Interviewer: The binder, an antibody Fv, covers a mostly helical surface of an archaeal DUF424 family protein, along with neighbouring strands and loops.

The target is: MEMEDSNIQFRRKAVDERDEEETAQICLKTYRHGAETLIAVCDCDILGREFREGNLHIEVCSDFYGDEKASLSEVEDALRGATMANLVGCKVVKHAILLGWVDEDNVLSIDGVLYAQMVRM

The starting binder is: VH: EVQLVQSGAEVKKPGSSVKVSCKASGGSFSYSLFSWVRQAPGQGLEWMGVIFPRLGNTNYAQKFQGRVTITADESTSTAYMELSSLRSEDTAVYYCAREPLLPPEEHSWGQGTLVTVSS VL: NFMLTQPHSVSESPGKTVTISCTRSSGKIFYAFLQWYQQRPGSAPTTVIYEGNKRPSGVPDRFSGSIDSSSNSASLTISGLKTEDEADYYCQSSNLTLLIAVFGGGTKLTVL

The predicted pose of the binder on its target:
């Protein structure tokens, strides 16, 4: 057990109190295999839903995107460390675009829901 | 729930500068886009530029490039727009507008700031 | 960049339905990046539709938004028109990679 981690979390919580309210809306799960790190990120309000438009279909499975909520700074840190990411939802995709991880031209819209992938070469 | 309160009306001489403030209360200031939009009398809405306070990055409409500077102060949750080398055609109501990245926060507009440039 | 084209004016009677169009000149129009604003005379704009078809709190459900991909246009539909709906309406679309926002020229709605 790391005593430093506990102290950092307390100080971070006090400093990031407004950002903690923001975390209630983003769900994040991390997968590691060898040198690859994949994160699955979605807007929490679409977790468990399906979206279809023509031949395009996406299911926002809680098994894949997780039900663990994350702050925006945790999502930023996760994206920085990831080699791949799947992002679903207007908020999380817009956030990734604004941070420069995703180009808007590579985004899909499925029944009004944004989907993007990030792959780091 | 997020309110944007702008600074008061100003009367300016040609060739001078104006700096308009936009204070946000509630919501995340850093994870929102703040645009500045003006409206000359009898005209439509004209976008001037935007800031993303989290990174501090900006972009400006070509028409205002070189004359406009948009900034943000996270410690006071305040965005600013400064327009220099004022001319009579800069007489307008200047609005700030906020696009949040996170629900349940909603889009909001400031009340507007009338800037009059008198010849 | 792209342009958004709106009709200059529309009119309709109370109780009827009106549709205001917003056509994008190049590049695909997406729900997620599209807003509609209402501006009554002498007032600041307010948002009536965001992300193409979503309503902020307090906006009645007689306001709705849609996109027709074949004409690359968005529509604001106001049903059950009321006299207080008389205002200017603007569509706005963005490119977040470039940090650019584009406004339509506005449509004056008259309720007769």
């Amino acid at each position: 057990m790391e005593m430093e981690d506990s102290n950092i979390q307390f100080r971070r919580k006090a400093v990031d109190e407004r950002d903690e309210e923001e975390t209630a809306q983003i769900c994040l799960k991390t997968y590691r295999h060898g040198a690859e790190t994949l994160i699955a990120v979605c807007d929490c309000d679409i977790l468990g839903r399906e979206f279809r438009e023509g031949n395009l279909h996406i299911e926002v499975c809680s098994d894949f995107y997780g039900d663990e909520k994350a702050s925006l700074s945790e999502v930023e840190d996760a994206l920085r460390g990831a080699t791949m990411a799947n992002l679903v939802g207007c908020k999380v995709v817009k956030h990734a675009i604004l941070l420069g991880w995703v180009d808007e031209d590579n985004v899909l819209s499925i029944d009004g829901v944004l989907y993007a992938q990030m792959v780091r070469m | 729930e997020v309110q944007l309160v702008q600074s008061g009306a100003e009367v300016k001489k040609p060739g001078s500068s104006v700096k308009v403030s936009c204070k946000a209360s509630g919501g995340s200031f850093s994870y929102s886009l703040f645009s500045w939009v003006r409206q000359a009398p009898g005209q439509g809405l004209e976008w001037m530029g935007v800031i993303f306070p989290r990174l501090g990055n900006t972009n400006y409409a070509q028409k205002f490039q070189g004359r406009v500077t948009i900034t943000a102060d996270e410690s006071t949750s305040t965005a600013y727009m400064e327009l220099s080398s004022l001319r009579s055609e800069d007489t307008a109501v200047y609005y700030c507008a906020r696009e949040p990245l996170l629900p349940p926060e909603e889009h909001s507009w400031g009340q507007g700031t009338l800037v009059t440039v008198s010849s | 960049n792209f342009m958004l084209t709106q009709p200059h004016s529309v009119s309709e009677s109370p109780g009827k339905t009106v549709t205001i169009s917003c056509t994008r000149s190049s590049g695909k129009i997406f729900y997620a990046f599209l807003q509609w604003y209402q501006q009554r005379p002498g007032s600041a704009p307010t948002t009536v539709i965001y992300e193409g078809n979503k309503r902020p709190s307090g906006v009645p459900d007689r306001f709705s938004g849609s996109i027709d991909s074949s004409s690359n246009s968005a529509s604001l539909t106001i049903s059950g028109l009321k006299t207080e709906d008389e205002a200017d309406y603007y569509c706005q679309s963005s490119n977040l990679t470039l940090l650019i926002a584009v406004f339509g020229g506005g449509t004056k709605l008259t309720v007769l």

How should we read what follows?

Designer: All structures and binding effects here are computed predictions, not measurements. Numbering runs sequentially along each chain, and binder residues carry VH or VL.

Interviewer: Does VH L33H with VL F33Y strengthen binding?

Designer: No, predicted binding gets far weaker. In the parent, our best design so far, VH Leu33 rests against target Leu98, and VL Phe33 against target Lys94, Glu104 and Leu114. Both mutations add polarity, but the mutant has no reliable pose to separate their effects.

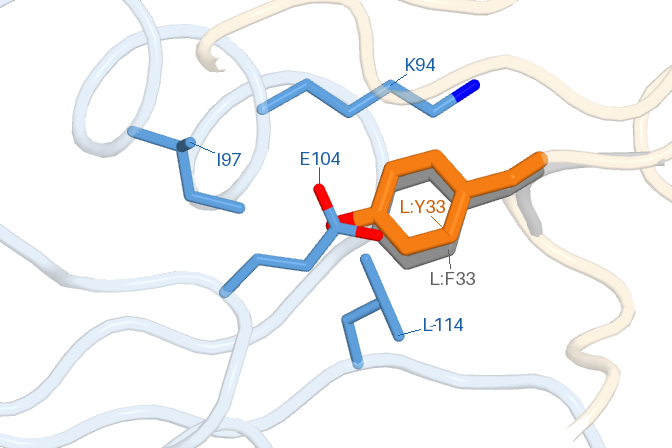
VL F33Y beside target Lys94, Glu104 and Leu114, with the old side chain gray, the new one orange and target residues blue. Only one of the repeated predictions is pictured each time, with dashes for its possible hydrogen bonds; only those that persist from model to model count as bonds in the text.

Interviewer: True or false: VL A32I makes a weaker binder.

Designer: True, it is predicted to be much weaker. VL Ala32 touches target Leu114 while its backbone hydrogen-bonds to Lys94. The mutant cannot be placed confidently; perhaps branched isoleucine fits poorly there.

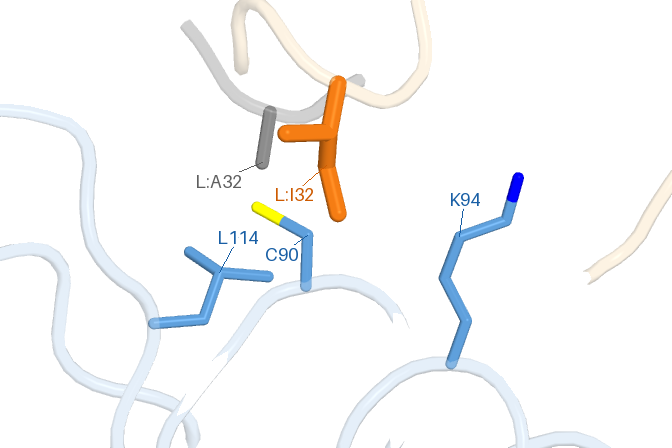
VL A32I near target Cys90, Lys94 and Leu114.

Interviewer: With VL E51L and VL L99H, does the binder hold on any differently?

Designer: Yes, it loses much of its predicted hold, and its placement becomes uncertain. VL Glu51 meets target Cys90 and forms salt bridges with Lys91 and Lys94, which leucine cannot make. VL Leu99 only grazes target Leu98, so the lost charge is the likelier cause, though unproven.

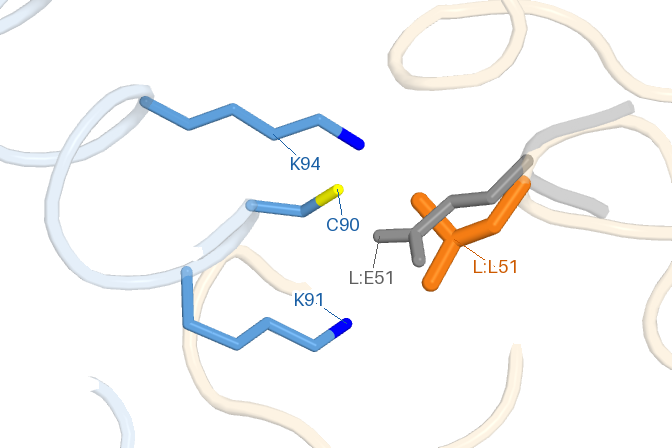
VL E51L near target Cys90, Lys91 and Lys94.

Interviewer: Is VH Y31M with VH L101K stronger or weaker than the parent?

Designer: Far weaker, as modelled. VH Tyr31 lies against target Leu72, Glu76 and His95, hydrogen-bonding to Glu76, while VH Leu101 covers His95 and Leu98. No dependable pose emerges, but losing that bond or burying a charge could each hurt.

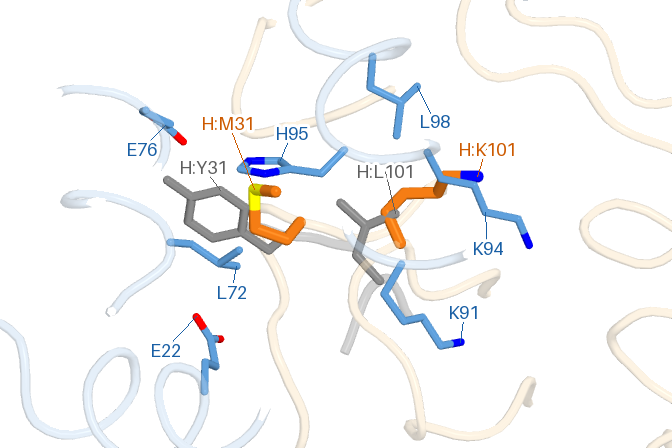
VH Y31M and VH L101K near target Leu72, Glu76, His95 and Leu98.

Interviewer: Does VH S28E with VL F33Y reduce binding?

Designer: No, predicted binding holds, and the parent stays. VH Glu28 gives up serine's hydrogen bond to target Glu22, while VL Tyr33 keeps phenylalanine's contacts. VH Leu101 gains target Lys94, and VL Glu51 loses Cys90 and Lys91. Tyrosine seems tolerated, which casts suspicion on VH L33H in the first mutant.

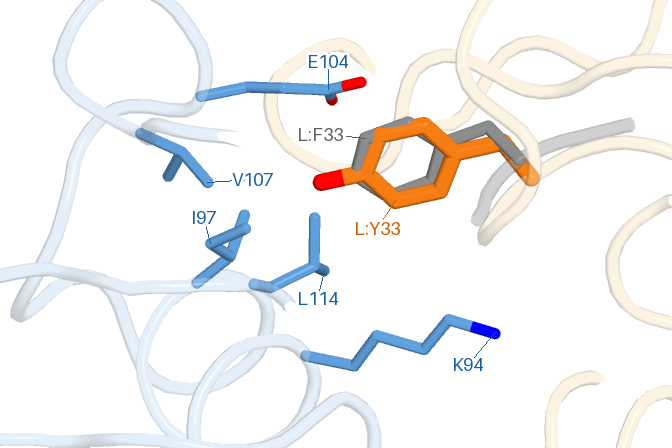
VL F33Y near target Lys94, Glu104, Val107 and Leu114.

Interviewer: Does VL F33H strengthen binding?

Designer: No, computed binding gets weaker. Histidine keeps target Lys94 and Glu104 and adds a hydrogen bond to the latter, but loses Leu114, while VL Glu51 loses Cys90. The new bond apparently cannot replace that nonpolar contact.

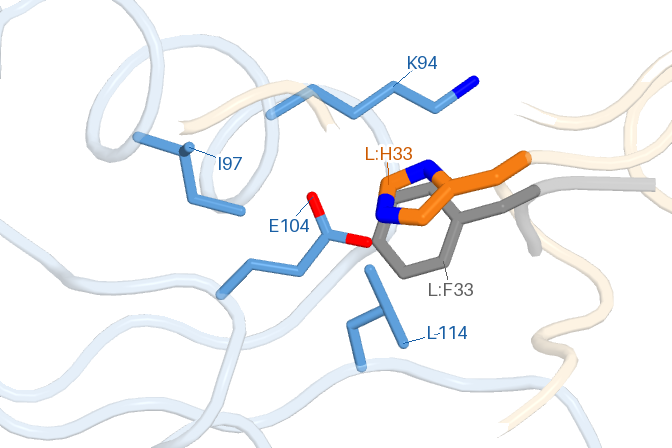
VL F33H near target Lys94, Glu104 and Leu114.

Interviewer: True or false: VL A32D with VL F33N weakens the binder.

Designer: True, in the prediction. VL Asp32 keeps alanine's contacts and adds packing against target Cys90 and Lys94, but VL Asn33 merely brushes Glu104, and VH Leu102 loses Glu22. The missing ring plausibly outweighs the gains.

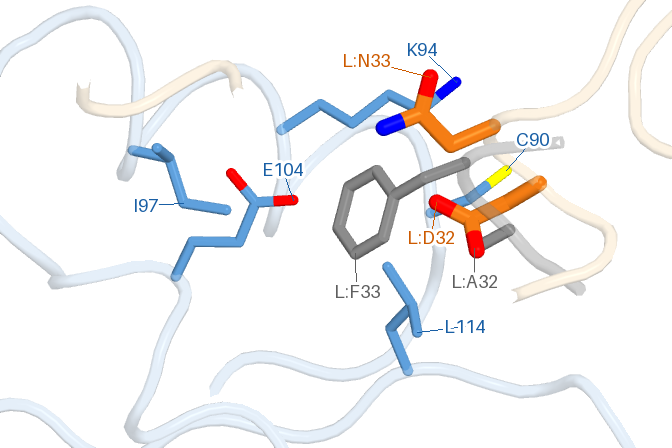
VL A32D and VL F33N near target Cys90, Lys94, Glu104 and Leu114.

Interviewer: If we swap in VL A32S and VL F33T, does the hold change?

Designer: Yes, the modelled hold drops sharply, leaving no trustworthy pose. Threonine probably cannot span target Lys94, Glu104 and Leu114 as phenylalanine does, although serine beside Leu114 may also contribute.

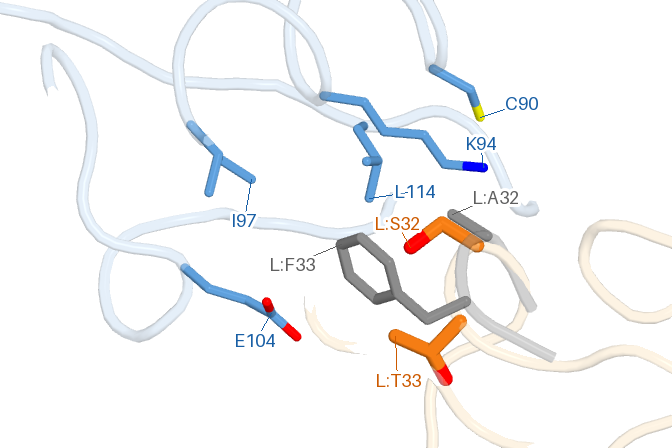
VL A32S and VL F33T near target Lys94, Glu104 and Leu114.

Interviewer: Which describes VH L101V with VL E51W, stronger or weaker?

Designer: Much weaker, by prediction. Valine has less reach toward target His95 and Leu98, and tryptophan puts neutral bulk where glutamate pairs with Lys91 and Lys94. Without a credible pose, either explanation remains possible.

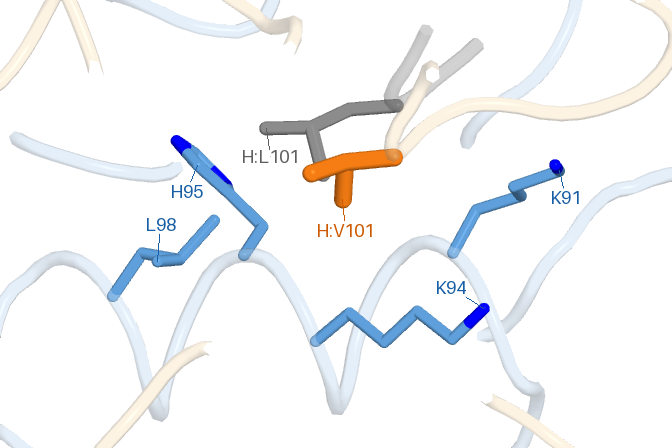
VH L101V near target Lys94, His95 and Leu98.

Interviewer: Does VH Y31G with VL Y31W reduce binding?

Designer: Yes, it reduces predicted binding. VL Trp31 touches target Gly112 just as tyrosine does, but VH Gly31 abandons Leu72, Glu76 and His95. VH Leu101 also loses His95, and VL Phe30 loses Leu114. Removing the VH ring looks the likelier cause.

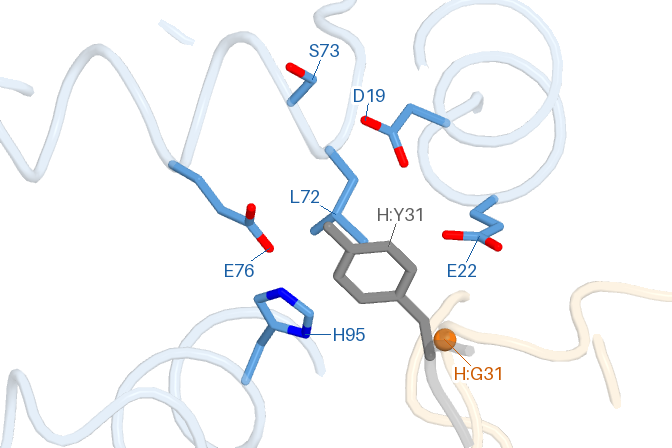
VH Y31G near target Leu72, Glu76 and His95.

Interviewer: Does VH Y31H with VL L96Y strengthen binding?

Designer: Yes, modelled binding strengthens, and this becomes the parent. VH His31 retains target Leu72, His95 and the hydrogen bond to Glu76, though it no longer packs against Glu76. VL Tyr96 keeps leucine's contacts with target Lys94, Ile97, Leu98 and Glu104, adding a hydrogen bond to Lys94. VH Pro103 also gains Ile26. Both new rings combine packing with polar bonding, and neither can be credited alone.

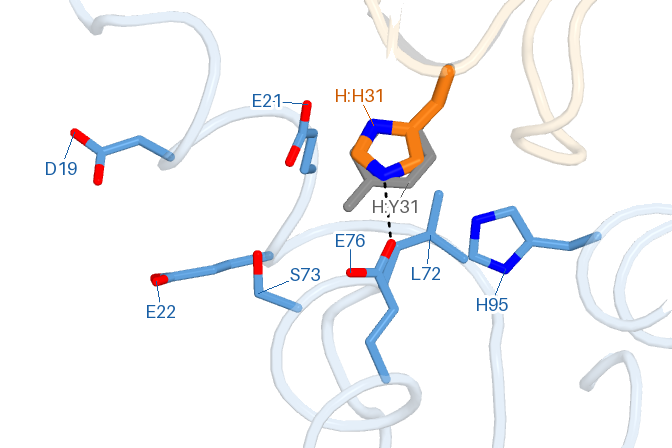
VH Y31H near target Leu72, Glu76 and His95.

Interviewer: True or false: VH L102K with VL F33R makes a weaker binder.

Designer: True, far weaker in the prediction, with no settled pose. VH Leu102 sits against target Leu72, and VL Phe33 against Lys94, Glu104 and Leu114. Positive charges probably suit neither those leucines nor the lysine.

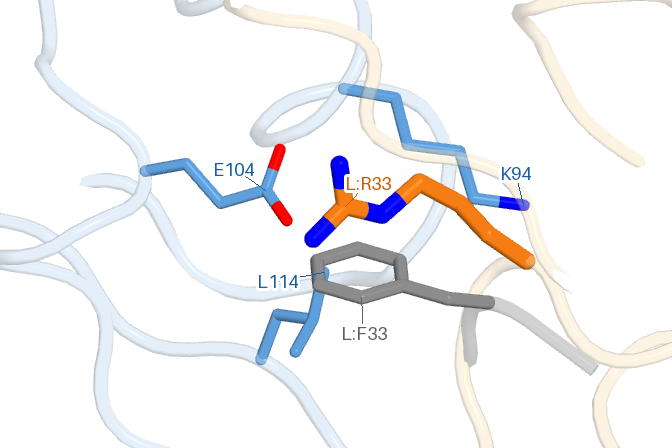
VL F33R near target Lys94, Glu104 and Leu114.

Interviewer: With VH L102I and VL T97S, does it hold on differently?

Designer: Yes, it is expected to hold on better, and both mutations carry forward. VH Ile102 keeps target Leu72 and adds Ala24, while VL Ser97 preserves threonine's hydrogen bonds with Glu104. New hydrogen bonds join VH His31 to target His95, and the backbones of VH Pro103 and target Gln25. Isoleucine may seat the loop better, but its effect is not isolated.

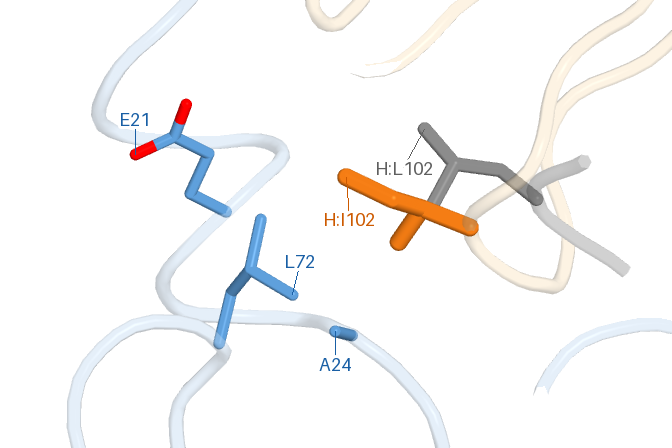
VH L102I near target Glu21, Ala24 and Leu72.

Interviewer: Is VH P103Y stronger or weaker than that parent?

Designer: Stronger, as computed, and it is kept. Proline contacts target Gln25, Ile26 and Lys91; tyrosine instead lies along Arg18, Glu21 and Gln25, hydrogen-bonding to the Glu21 backbone. The binder shifts: VH Leu101 gains target Lys94 and VH Ile102 gains Glu22 and Gln25, while VH His31 loses His95 and VH Phe52 loses Leu99. The longer reach along this helix seems to outweigh those losses.

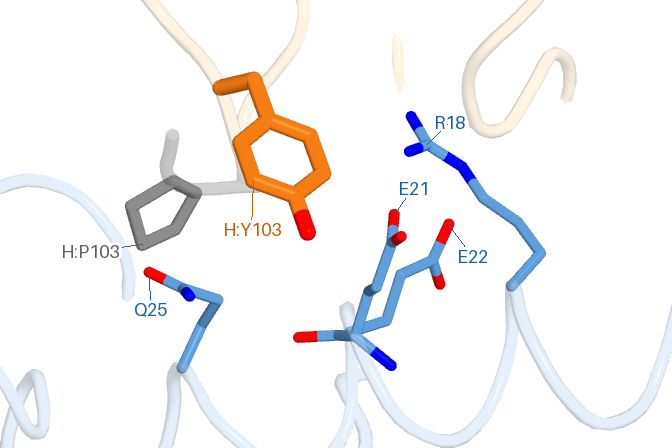
VH P103Y near target Arg18, Glu21, Glu22 and Gln25.

Interviewer: Which design comes out best?

Designer: That mutant, predicted to bind far better than the start. It carries VH Y31H, L102I and P103Y with VL L96Y and T97S.

Its sequence is: VH: EVQLVQSGAEVKKPGSSVKVSCKASGGSFSHSLFSWVRQAPGQGLEWMGVIFPRLGNTNYAQKFQGRVTITADESTSTAYMELSSLRSEDTAVYYCAREPLIYPEEHSWGQGTLVTVSS VL: NFMLTQPHSVSESPGKTVTISCTRSSGKIFYAFLQWYQQRPGSAPTTVIYEGNKRPSGVPDRFSGSIDSSSNSASLTISGLKTEDEADYYCQSSNYSLLIAVFGGGTKLTVL

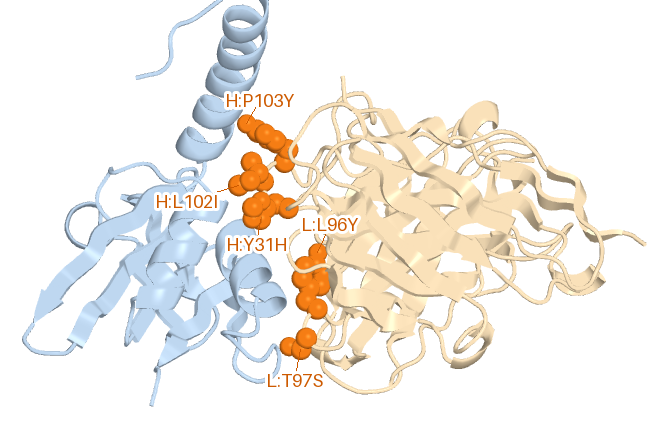
The final complex, with the target pale blue, the binder pale orange and side chains that differ from the start as orange spheres.

Interviewer: What does this target want from a binder?

Designer: The predictions favor surrounding target Lys94 with an acid at VL 51, alanine at VL 32, and phenylalanine or tyrosine at VL 33, which also reaches Leu114. They favor leucines at VH 33 and VH 101 over target Leu98, a ring at VH 31 and isoleucine at VH 102 against Leu72, and tyrosine at VH 103 along the Glu21 helix. VL Tyr96 and VL Ser97 hydrogen-bond to target Glu104.

They disfavor isoleucine at VL 32, smaller polar residues at VL 33, losing the VL 51 acid, and positive charges at the nonpolar contacts. Preferences drawn from paired mutations are the least certain.